The target is the bacterial epoxyqueuosine reductase QueH.

Target sequence: MKLLLHMCCGPCACYPVKKLRAEGIEPTGYFFNPNIHPYQEWEARLQTAKEFARKASMEIRAEETYQMRDFLKKALPAESLPNGRCTMCYTWRLEQTARYAAEQGFDAFASTLFYSIYQQHDLMKKTAEHFAVRYGIAFHYEDFRPGWQEGIDISHALGLYRQPYCGCIFSEEERYSRALRKQQKKDNRAKKRARLAALQKEQEEAGRTKTRA

Starting minibinder: QSSSGLSADEYDDLIADAYQEIQEATQKHENDPDKDSPAVKAKYDKFIFNEFDKILKLRDERSGAAKAAQ

Structure prediction before any mutation:
């Protein structure tokens, strides 16, 4: 089986790659993480993913384009809704991985996102399953979370660069300035929810009027 | 006409709301006592597919509205 493994970072691949190889699967790594900012952090994580691939004797492919502006355009509308930004982010990365795997003749795709004990596992799974169907590619699902500590130990033994957040500037702010960020999200969420409810009600009433006429 | 009178910001907000609906439906499925039944799984998967389809349509409409405004 020719498997494309999306890599959110080098350390995140340590246990998943070991697990897949124990199952007789040789993955090709795929670095696509438009969520990582600023530029120097993105470059460090890209180089760390390449360092891991070299040390593990694994093929890696990478999207080496820094996508700050495209990320911000997608993230800002979703930022004030609960989990909206992260749902957008999972969708973008998993859709791109599925599409790339299909276009490049892979049999299946997987992701090191399923190694994280902090991410929305079931949401990511349903998202990957959706794009597997849409692009006609198999999704190789594995729950890598049981290997969380083993992956940390491997990454330390390899001397890989590590950071305690996903690389997103919004996550970085939430990690280090929670009080300020939490209040702003509450205020924006209330305003956005009210406006969206009004728009949806208008569309619903327009549909009901047409149906009755 | 590329839109029902929506601005670029309004398209972006509707897309963001659809992402939220997908997340909430995923959580509801996981909390459903019958989550493993094929009928329940099909119901949630159909809803989520439709929300992703809505996102794709909204992205296309947004692109057409942006071109018309230029």
């Amino acid at each position: 089986m020719k498997l494309l493994l999306h890599m959110c970072c080098g350390p995140c691949a340590c246990y998943p790659v070991k697990k897949l190889r124990a199952e007789g699967i040789e993955p090709t790594g795929y670095f696509f993480n438009p969520n990582i900012h600023p530029y120097q952090e993105w470059e460090a994580r890209l180089q760390t993913a390449k360092e891991f691939a070299r040390k593990a004797s694994m093929e890696i492919r990478a999207e080496e384009t820094y996508q700050m502006r495209d990320f911000l355009k997608k993230a800002l509308p979703a930022e004030s809704l609960p989990n909206g930004r992260c749902t957008m982010c999972y969708t973008w990365r998993l859709e791109q991985t599925a599409r790339y795997a299909a276009e490049q003749g892979f049999d299946a795709f997987a992701s090191t996102l399923f190694y994280s004990i902090y991410q929305q596992h079931d949401l990511m799974k349903k998202t990957a399953e959706h794009f597997a169907v849409r692009y006609g590619i198999a999704f190789h699902y594995e729950d890598f979370r049981p290997g969380w500590q083993e992956g940390i130990d491997i990454s330390h033994a390899l001397g890989l660069y590590r950071q305690p957040y996903c690389g997103c500037i919004f996550s970085e702010e939430e990690r280090y300035s929670r009080a300020l960020r939490k209040q702003q999200k509450k205020d924006n969420r209330a305003k956005k929810r009210a406006r969206l409810a009004a728009l949806q009600k208008e569309q619903e009433e327009a549909g009901r009027t047409k149906t009755r006429a | 006409q590329s839109s029902s009178g929506l601005s670029a910001d309004e398209y972006d907000d509707l897309i963001a709301d659809a992402y939220q609906e997908i997340q909430e439906a995923t959580q509801k499925h996981e909390n459903d006592p019958d989550k493993d039944s094929p009928a329940v799984k099909a119901k949630y998967d159909k809803f989520i597919f439709n929300e992703f389809d809505k996102i794709l349509k909204l992205r296309d409409e947004r692109s057409g509205a942006a071109k018309a405004a230029q």

All structures and binding effects described here are computed predictions, not measurements.

Q: The first step makes the substitution A16V in helix 1 of the starting binder. What happens?

A: It is predicted to be beneficial, so this variant becomes the template, the best design so far, on which the next step builds. The alanine rested against target P77 and A78; the larger valine keeps P77 and trades A78 for L81, another nonpolar partner. The pose also shifts, and binder Q23 leaves target Q120 and L123 to hydrogen-bond with the backbone of P82 and N83. The gain could come from either change in fit.

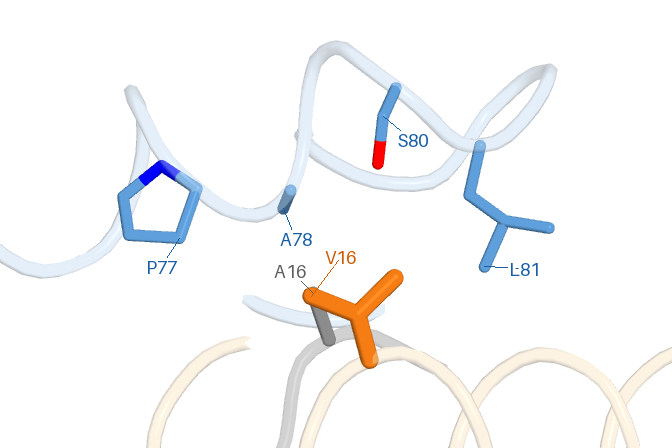
A16V beside target P77, A78, S80 and L81, with the old side chain gray, the new one orange and target residues blue. Here and below, any dashes link polar atoms that lie close in one sampled model; the description keeps to bonds found in a majority of the models.

Q: What does Q23H/F49D do, with a substitution in each helix?

A: The pair is predicted to be beneficial and is carried forward. Binder H23 gives up the glutamine's bonds to the target backbone and T87, and hydrogen-bonds to N83 and Q120. In helix 2, F49 lay against target H130 and V133, whereas D49 keeps H130 and adds a hydrogen bond to it. Both new residues find polar partners, but the pose moves again and neither can be credited alone.

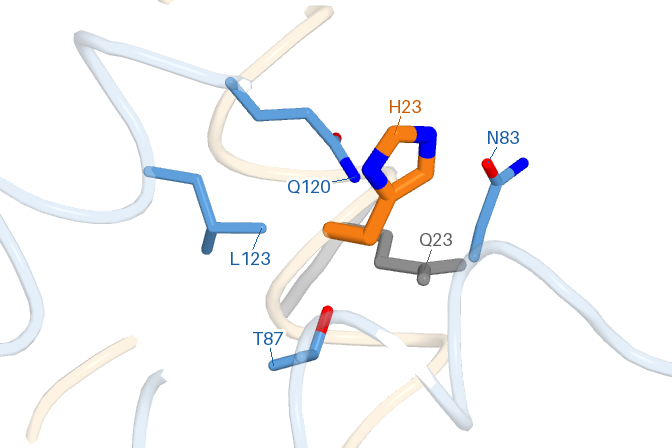
Q23H with target N83, T87, Q120 and L123.

Q: How does F52L, in helix 2, compare with the template?

A: The prediction is strongly deleterious, and F52 stays. Its ring spanned target T91, T127, H130 and F131, while leucine reaches only H130. In this template, the smaller side chain probably leaves that patch underfilled.

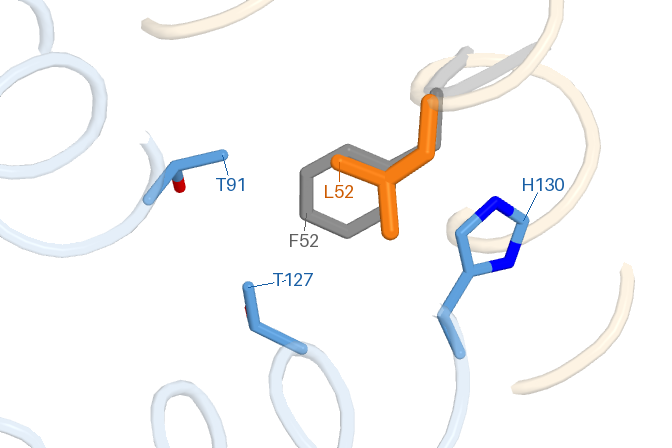
F52L with target T91, T127 and H130.

Q: What about D12L/T26E in helix 1?

A: This step is predicted to be strongly deleterious and is dropped. No reliable binding arrangement emerges, so the new contacts are unknown. Binder D12 had touched target P77, and T26 sat against D122, L123 and K126. A glutamate there might crowd the site or repel D122, but D12L could also be responsible.

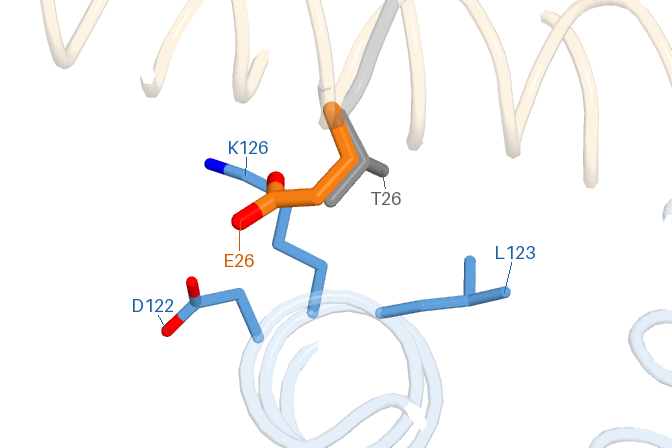
T26E overlaid on the template's pose, with target D122, L123 and K126.

Q: How does the binder respond to D13Q/V16A/T26S/Q27E?

A: Together they are predicted to be beneficial, giving a new template. Binder Q13 hydrogen-bonds to the backbone of target P77, where aspartate had no lasting contact. The restored A16 touches P77 and A78, as valine did by this stage. S26 keeps only L123 of the threonine's partners, and E27 loses a faint contact with Q120. The new bond may help, though the pose shifts and no substitution is isolated. Valine at 16 is evidently dispensable in this combination.

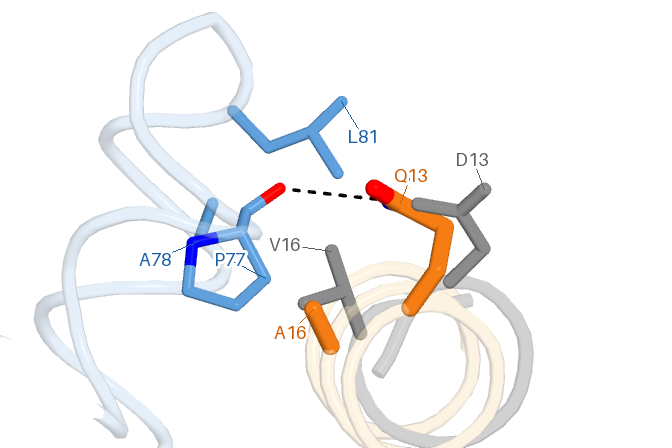
V16A and D13Q with target P77, A78 and L81.

Q: What follows from Y19I, in helix 1?

A: A strongly deleterious effect is predicted, so the template keeps Y19. Isoleucine still meets target T87, M88 and T91, but lacks the tyrosine's contact with G84. Binder Q20 also loses its hydrogen bond to the G84 backbone. The long, flat ring seems to cover this surface in a way that a short, branched side chain cannot.

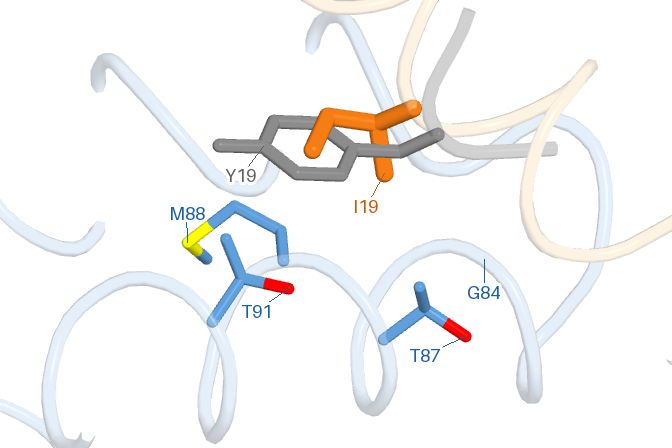
Y19I with target G84, T87, M88 and T91.

Q: And Q13E/Y19L?

A: The pair is predicted to be strongly deleterious and is set aside. Like isoleucine, binder L19 retains target T87, M88 and T91 but misses G84. E13 only grazes P77, lacking the amide that let glutamine donate a hydrogen bond to its backbone. Both may contribute, though the previous step makes the missing tyrosine a likely cause.

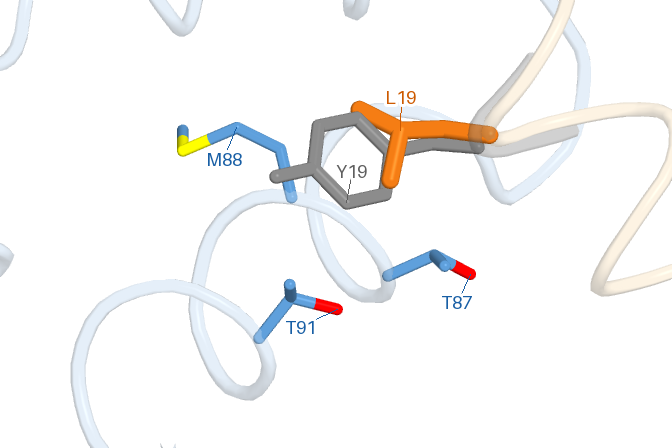
Y19L with target T87, M88 and T91.

Q: What does reversing a charge in helix 1 with D17K do?

A: It is predicted to be neutral, and the template stands. Either side chain merely brushes target L81, which offers no charge to pair with. Binder Q13 loses its bond to P77 and H23 gains contact with Q120, with little net effect.

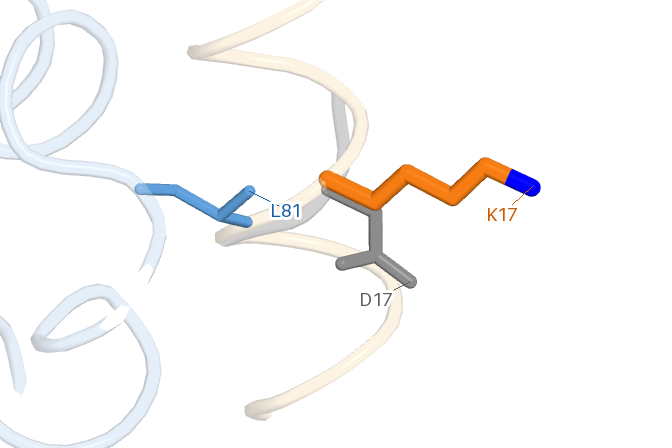
D17K with target L81.

Q: What comes of D12L/Y19Q/H23L/D49N?

A: The set is predicted to be strongly deleterious and is not kept. The model cannot place this binder with confidence. The substitutions remove the Y19 ring from target G84, T87, M88 and T91, put leucines beside P77 and N83, and take the charge off the partner of H130. Losing Y19 is a plausible cause, but the effects cannot be separated.

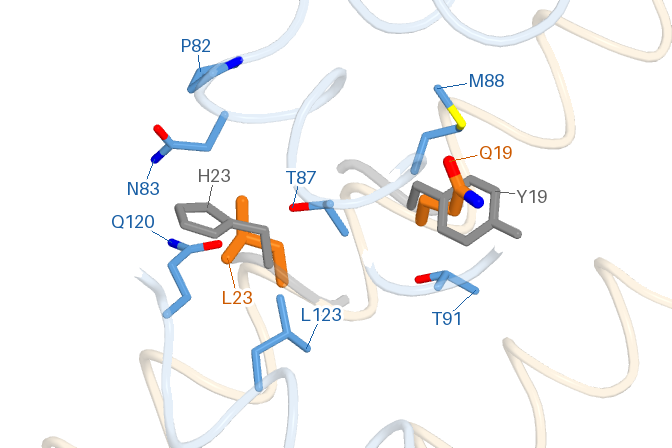
H23L and Y19Q with target P82, N83, T87, M88, T91, Q120 and L123.

Q: How does Y44W, in helix 2, fare?

A: The predicted effect is neutral, so Y44 remains. Neither ring makes a persistent contact with the target, and the extra bulk apparently adds nothing to the interface.

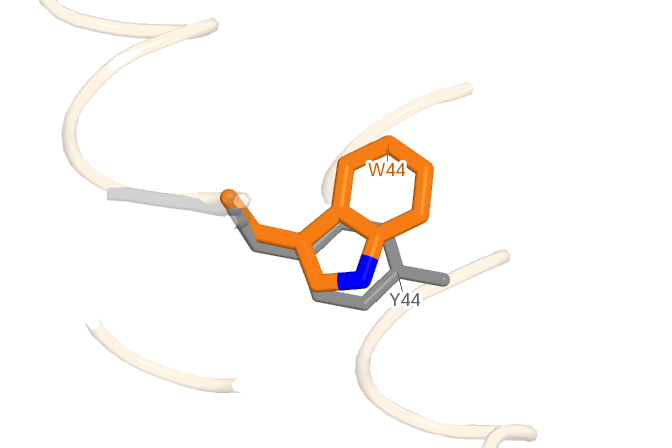
Y44W, with no target residue near enough to be drawn.

Q: What is the effect of A16L/I22M/E30D/R59K?

A: This combination is predicted to be strongly deleterious and is discarded. It yields no dependable model of the complex. In the template, binder A16 meets target P77 and A78, I22 lies against T87 and L123, E30 sits near the like-charged D122, and R59 forms a salt bridge with E95. Several chemically modest changes thus fall on the interface at once, and which matters is unclear.

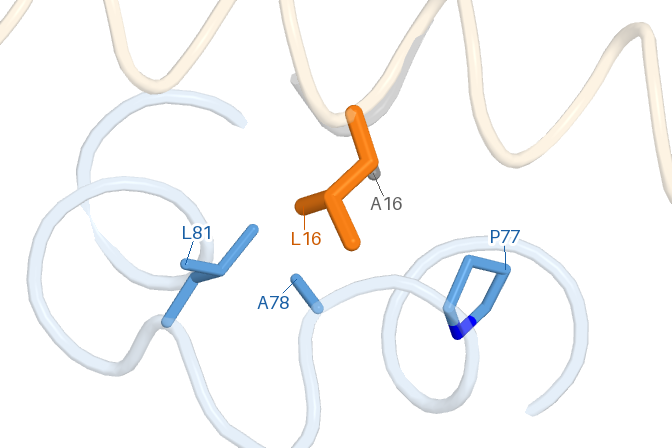
A16L overlaid on the template's pose, with target P77, A78 and L81.

Q: What happens with A16Y/Q20H in helix 1?

A: The pair is predicted to be neutral, leaving the template as it is. Binder Y16 extends beyond target P77 and A78 to L81, G84 and R85, hydrogen-bonding to their backbone. H20 bonds to the backbone of P82 and N83 instead of G84, and binder Y19 loses its G84 contact. Position 16 can therefore hold a large residue, but the new contacts may only offset those displaced.

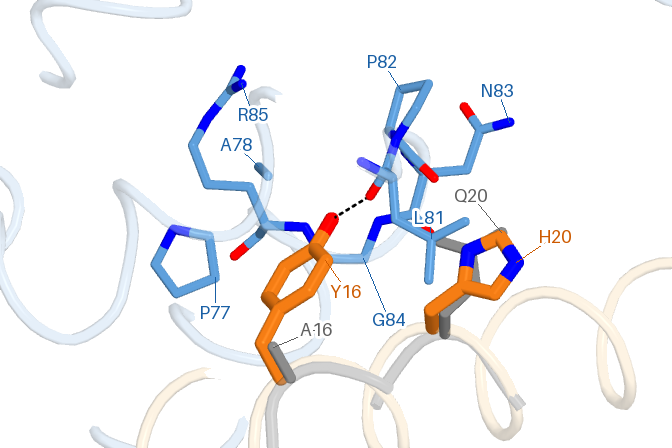
A16Y and Q20H with target P77, A78, L81, P82, N83, G84 and R85.

Q: How does Y19E/Q20E/I48V/F52L turn out?

A: It is predicted to be deleterious and is not adopted. Binder E19 loses target G84 and T91, and L52 loses T91 and F131. E20 adds a bond to the N83 backbone, and V48 touches L123 as well as K126. Those gains may not make up for removing both aromatic rings from around T91.

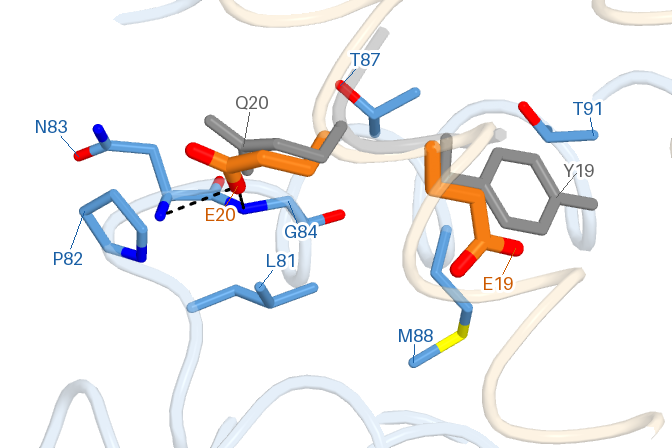
Q20E and Y19E with target L81, P82, N83, G84, T87, M88 and T91.

Q: What about Y44F/F52L/L56K/G64A, all in helix 2?

A: These substitutions are predicted to be beneficial and form the new template. Binder F44 reaches the nonpolar target L123, which tyrosine did not. L52 gives up T91 and F131 but keeps T127 and H130, and its backbone hydrogen-bonds to R134. K56 stays against R134 while losing F131, and A64 makes no lasting contact. Salt bridges also appear from binder K35 to target D122 and from binder D53 to R134. F52L alone was strongly deleterious in an earlier template, so the new surroundings probably compensate for it.

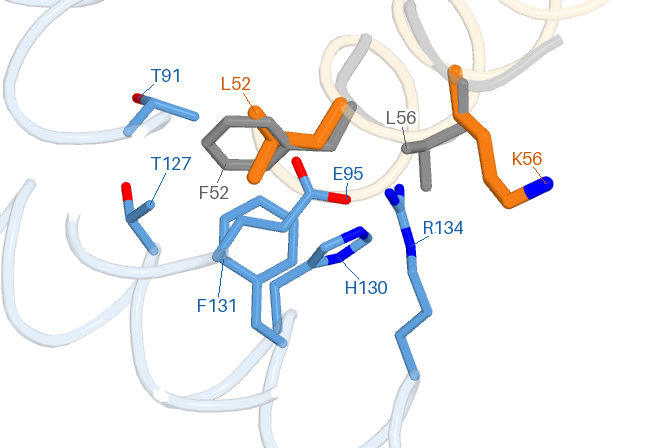
F52L and L56K with target T91, E95, T127, H130, F131 and R134.

Q: What does I48L, a swap of isomers in helix 2, do?

A: It is predicted to be strongly deleterious, so I48 is retained. Both side chains contact target L123 and K126, which leaves the size of the effect unexplained. Different branching may disturb the neighbors: binder K35 loses its salt bridge to target D122, and target K126 switches its salt bridge from binder D49 to D45.

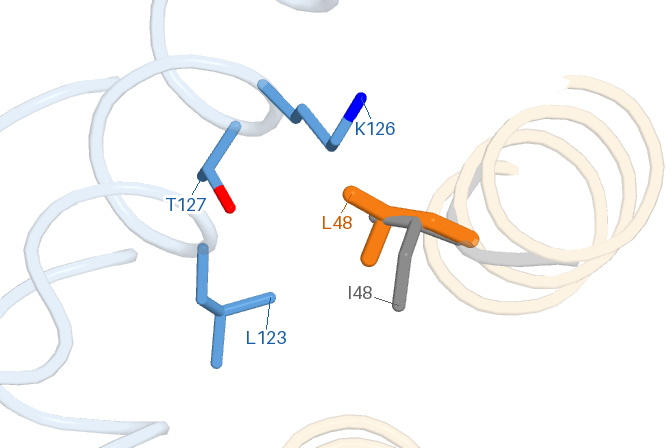
I48L with target L123, K126 and T127.

Q: How does helix 1 respond to Y19E/Q20S/E27P/E30Y?

A: The predicted outcome is strongly deleterious, and the variant is dropped. No trustworthy pose is found. Binder Y19 had covered target T87, M88 and T91, and Q20 had bonded to the G84 backbone, while E27 and E30 only skimmed Q120. Losing the ring may matter, and proline could also distort the helix.

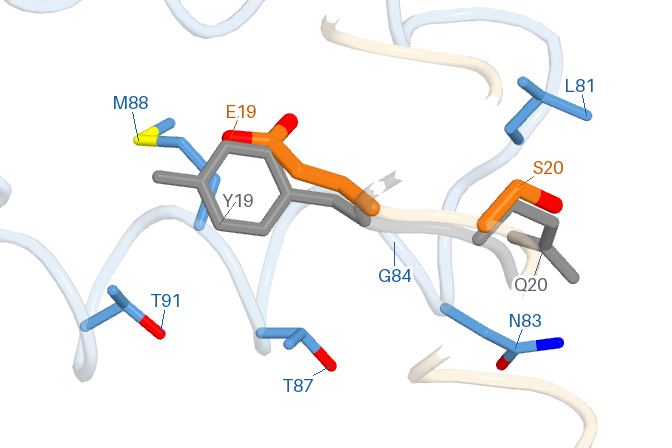
Y19E and Q20S overlaid on the template's pose, with target L81, N83, G84, T87, M88 and T91.

Q: What does D17Q change?

A: It is predicted to be neutral, and D17 stays. Glutamine loses the marginal contact with target L81, while binder D53 gains a hydrogen bond to H130. As with D17K, this peripheral position appears to matter little.

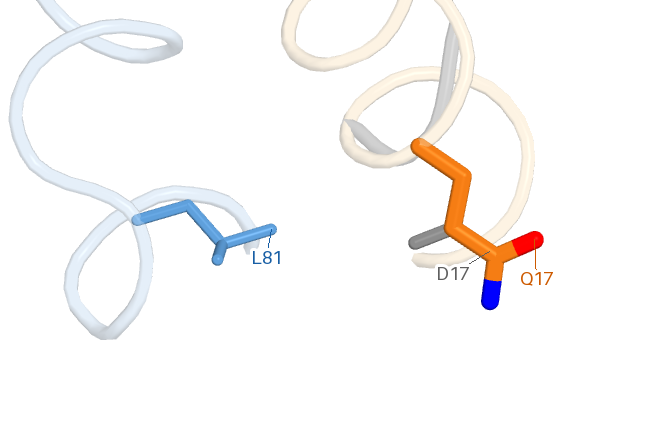
D17Q with target L81.

Q: Which design is best overall?

A: The template formed by Y44F/F52L/L56K/G64A, which also carries D13Q/Q23H/T26S/Q27E/F49D. It is predicted to bind far better than the start, and its interface is modelled with confidence.

Final sequence: QSSSGLSADEYDQLIADAYQEIHEASEKHENDPDKDSPAVKAKFDKFIDNELDKIKKLRDERSAAAKAAQ

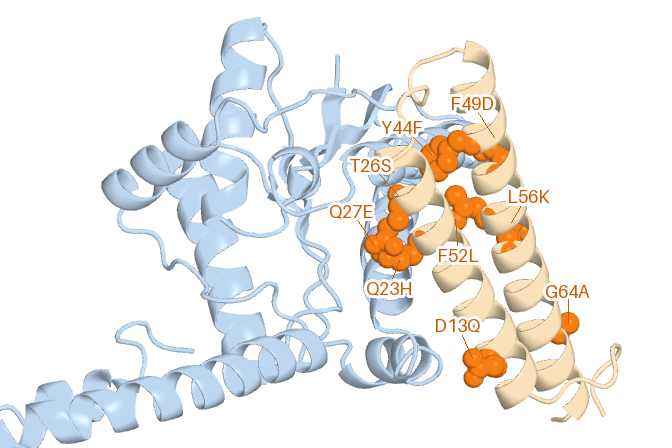
The final complex, with the target pale blue, the binder pale orange and side chains that differ from the start as orange spheres.

Q: What does this target want from a binder?

A: In helix 1, the predictions favor tyrosine at 19, against target T87, M88 and T91; every variant replacing it fared worse. Around it, the best design has A16 at target P77 and A78, nonpolar I22 at T87 and L123, and polar Q20, H23 and S26 bonding to the G84 backbone and Q120.

In helix 2, they favor isoleucine at 48, against target L123 and K126, with F44 also meeting L123. Position 52 suits a hydrophobic residue at T127 and H130: phenylalanine, or leucine when accompanied by Y44F/L56K/G64A. Complementary charges complete the modelled interface, pairing binder K35, D49, D53 and R59 with target D122, K126, R134 and E95, respectively, though none was tested alone.

The predictions argue against replacing Y19, making I48L, or making F52L by itself. They offer little for the changes tried at 17, or for added bulk at 44.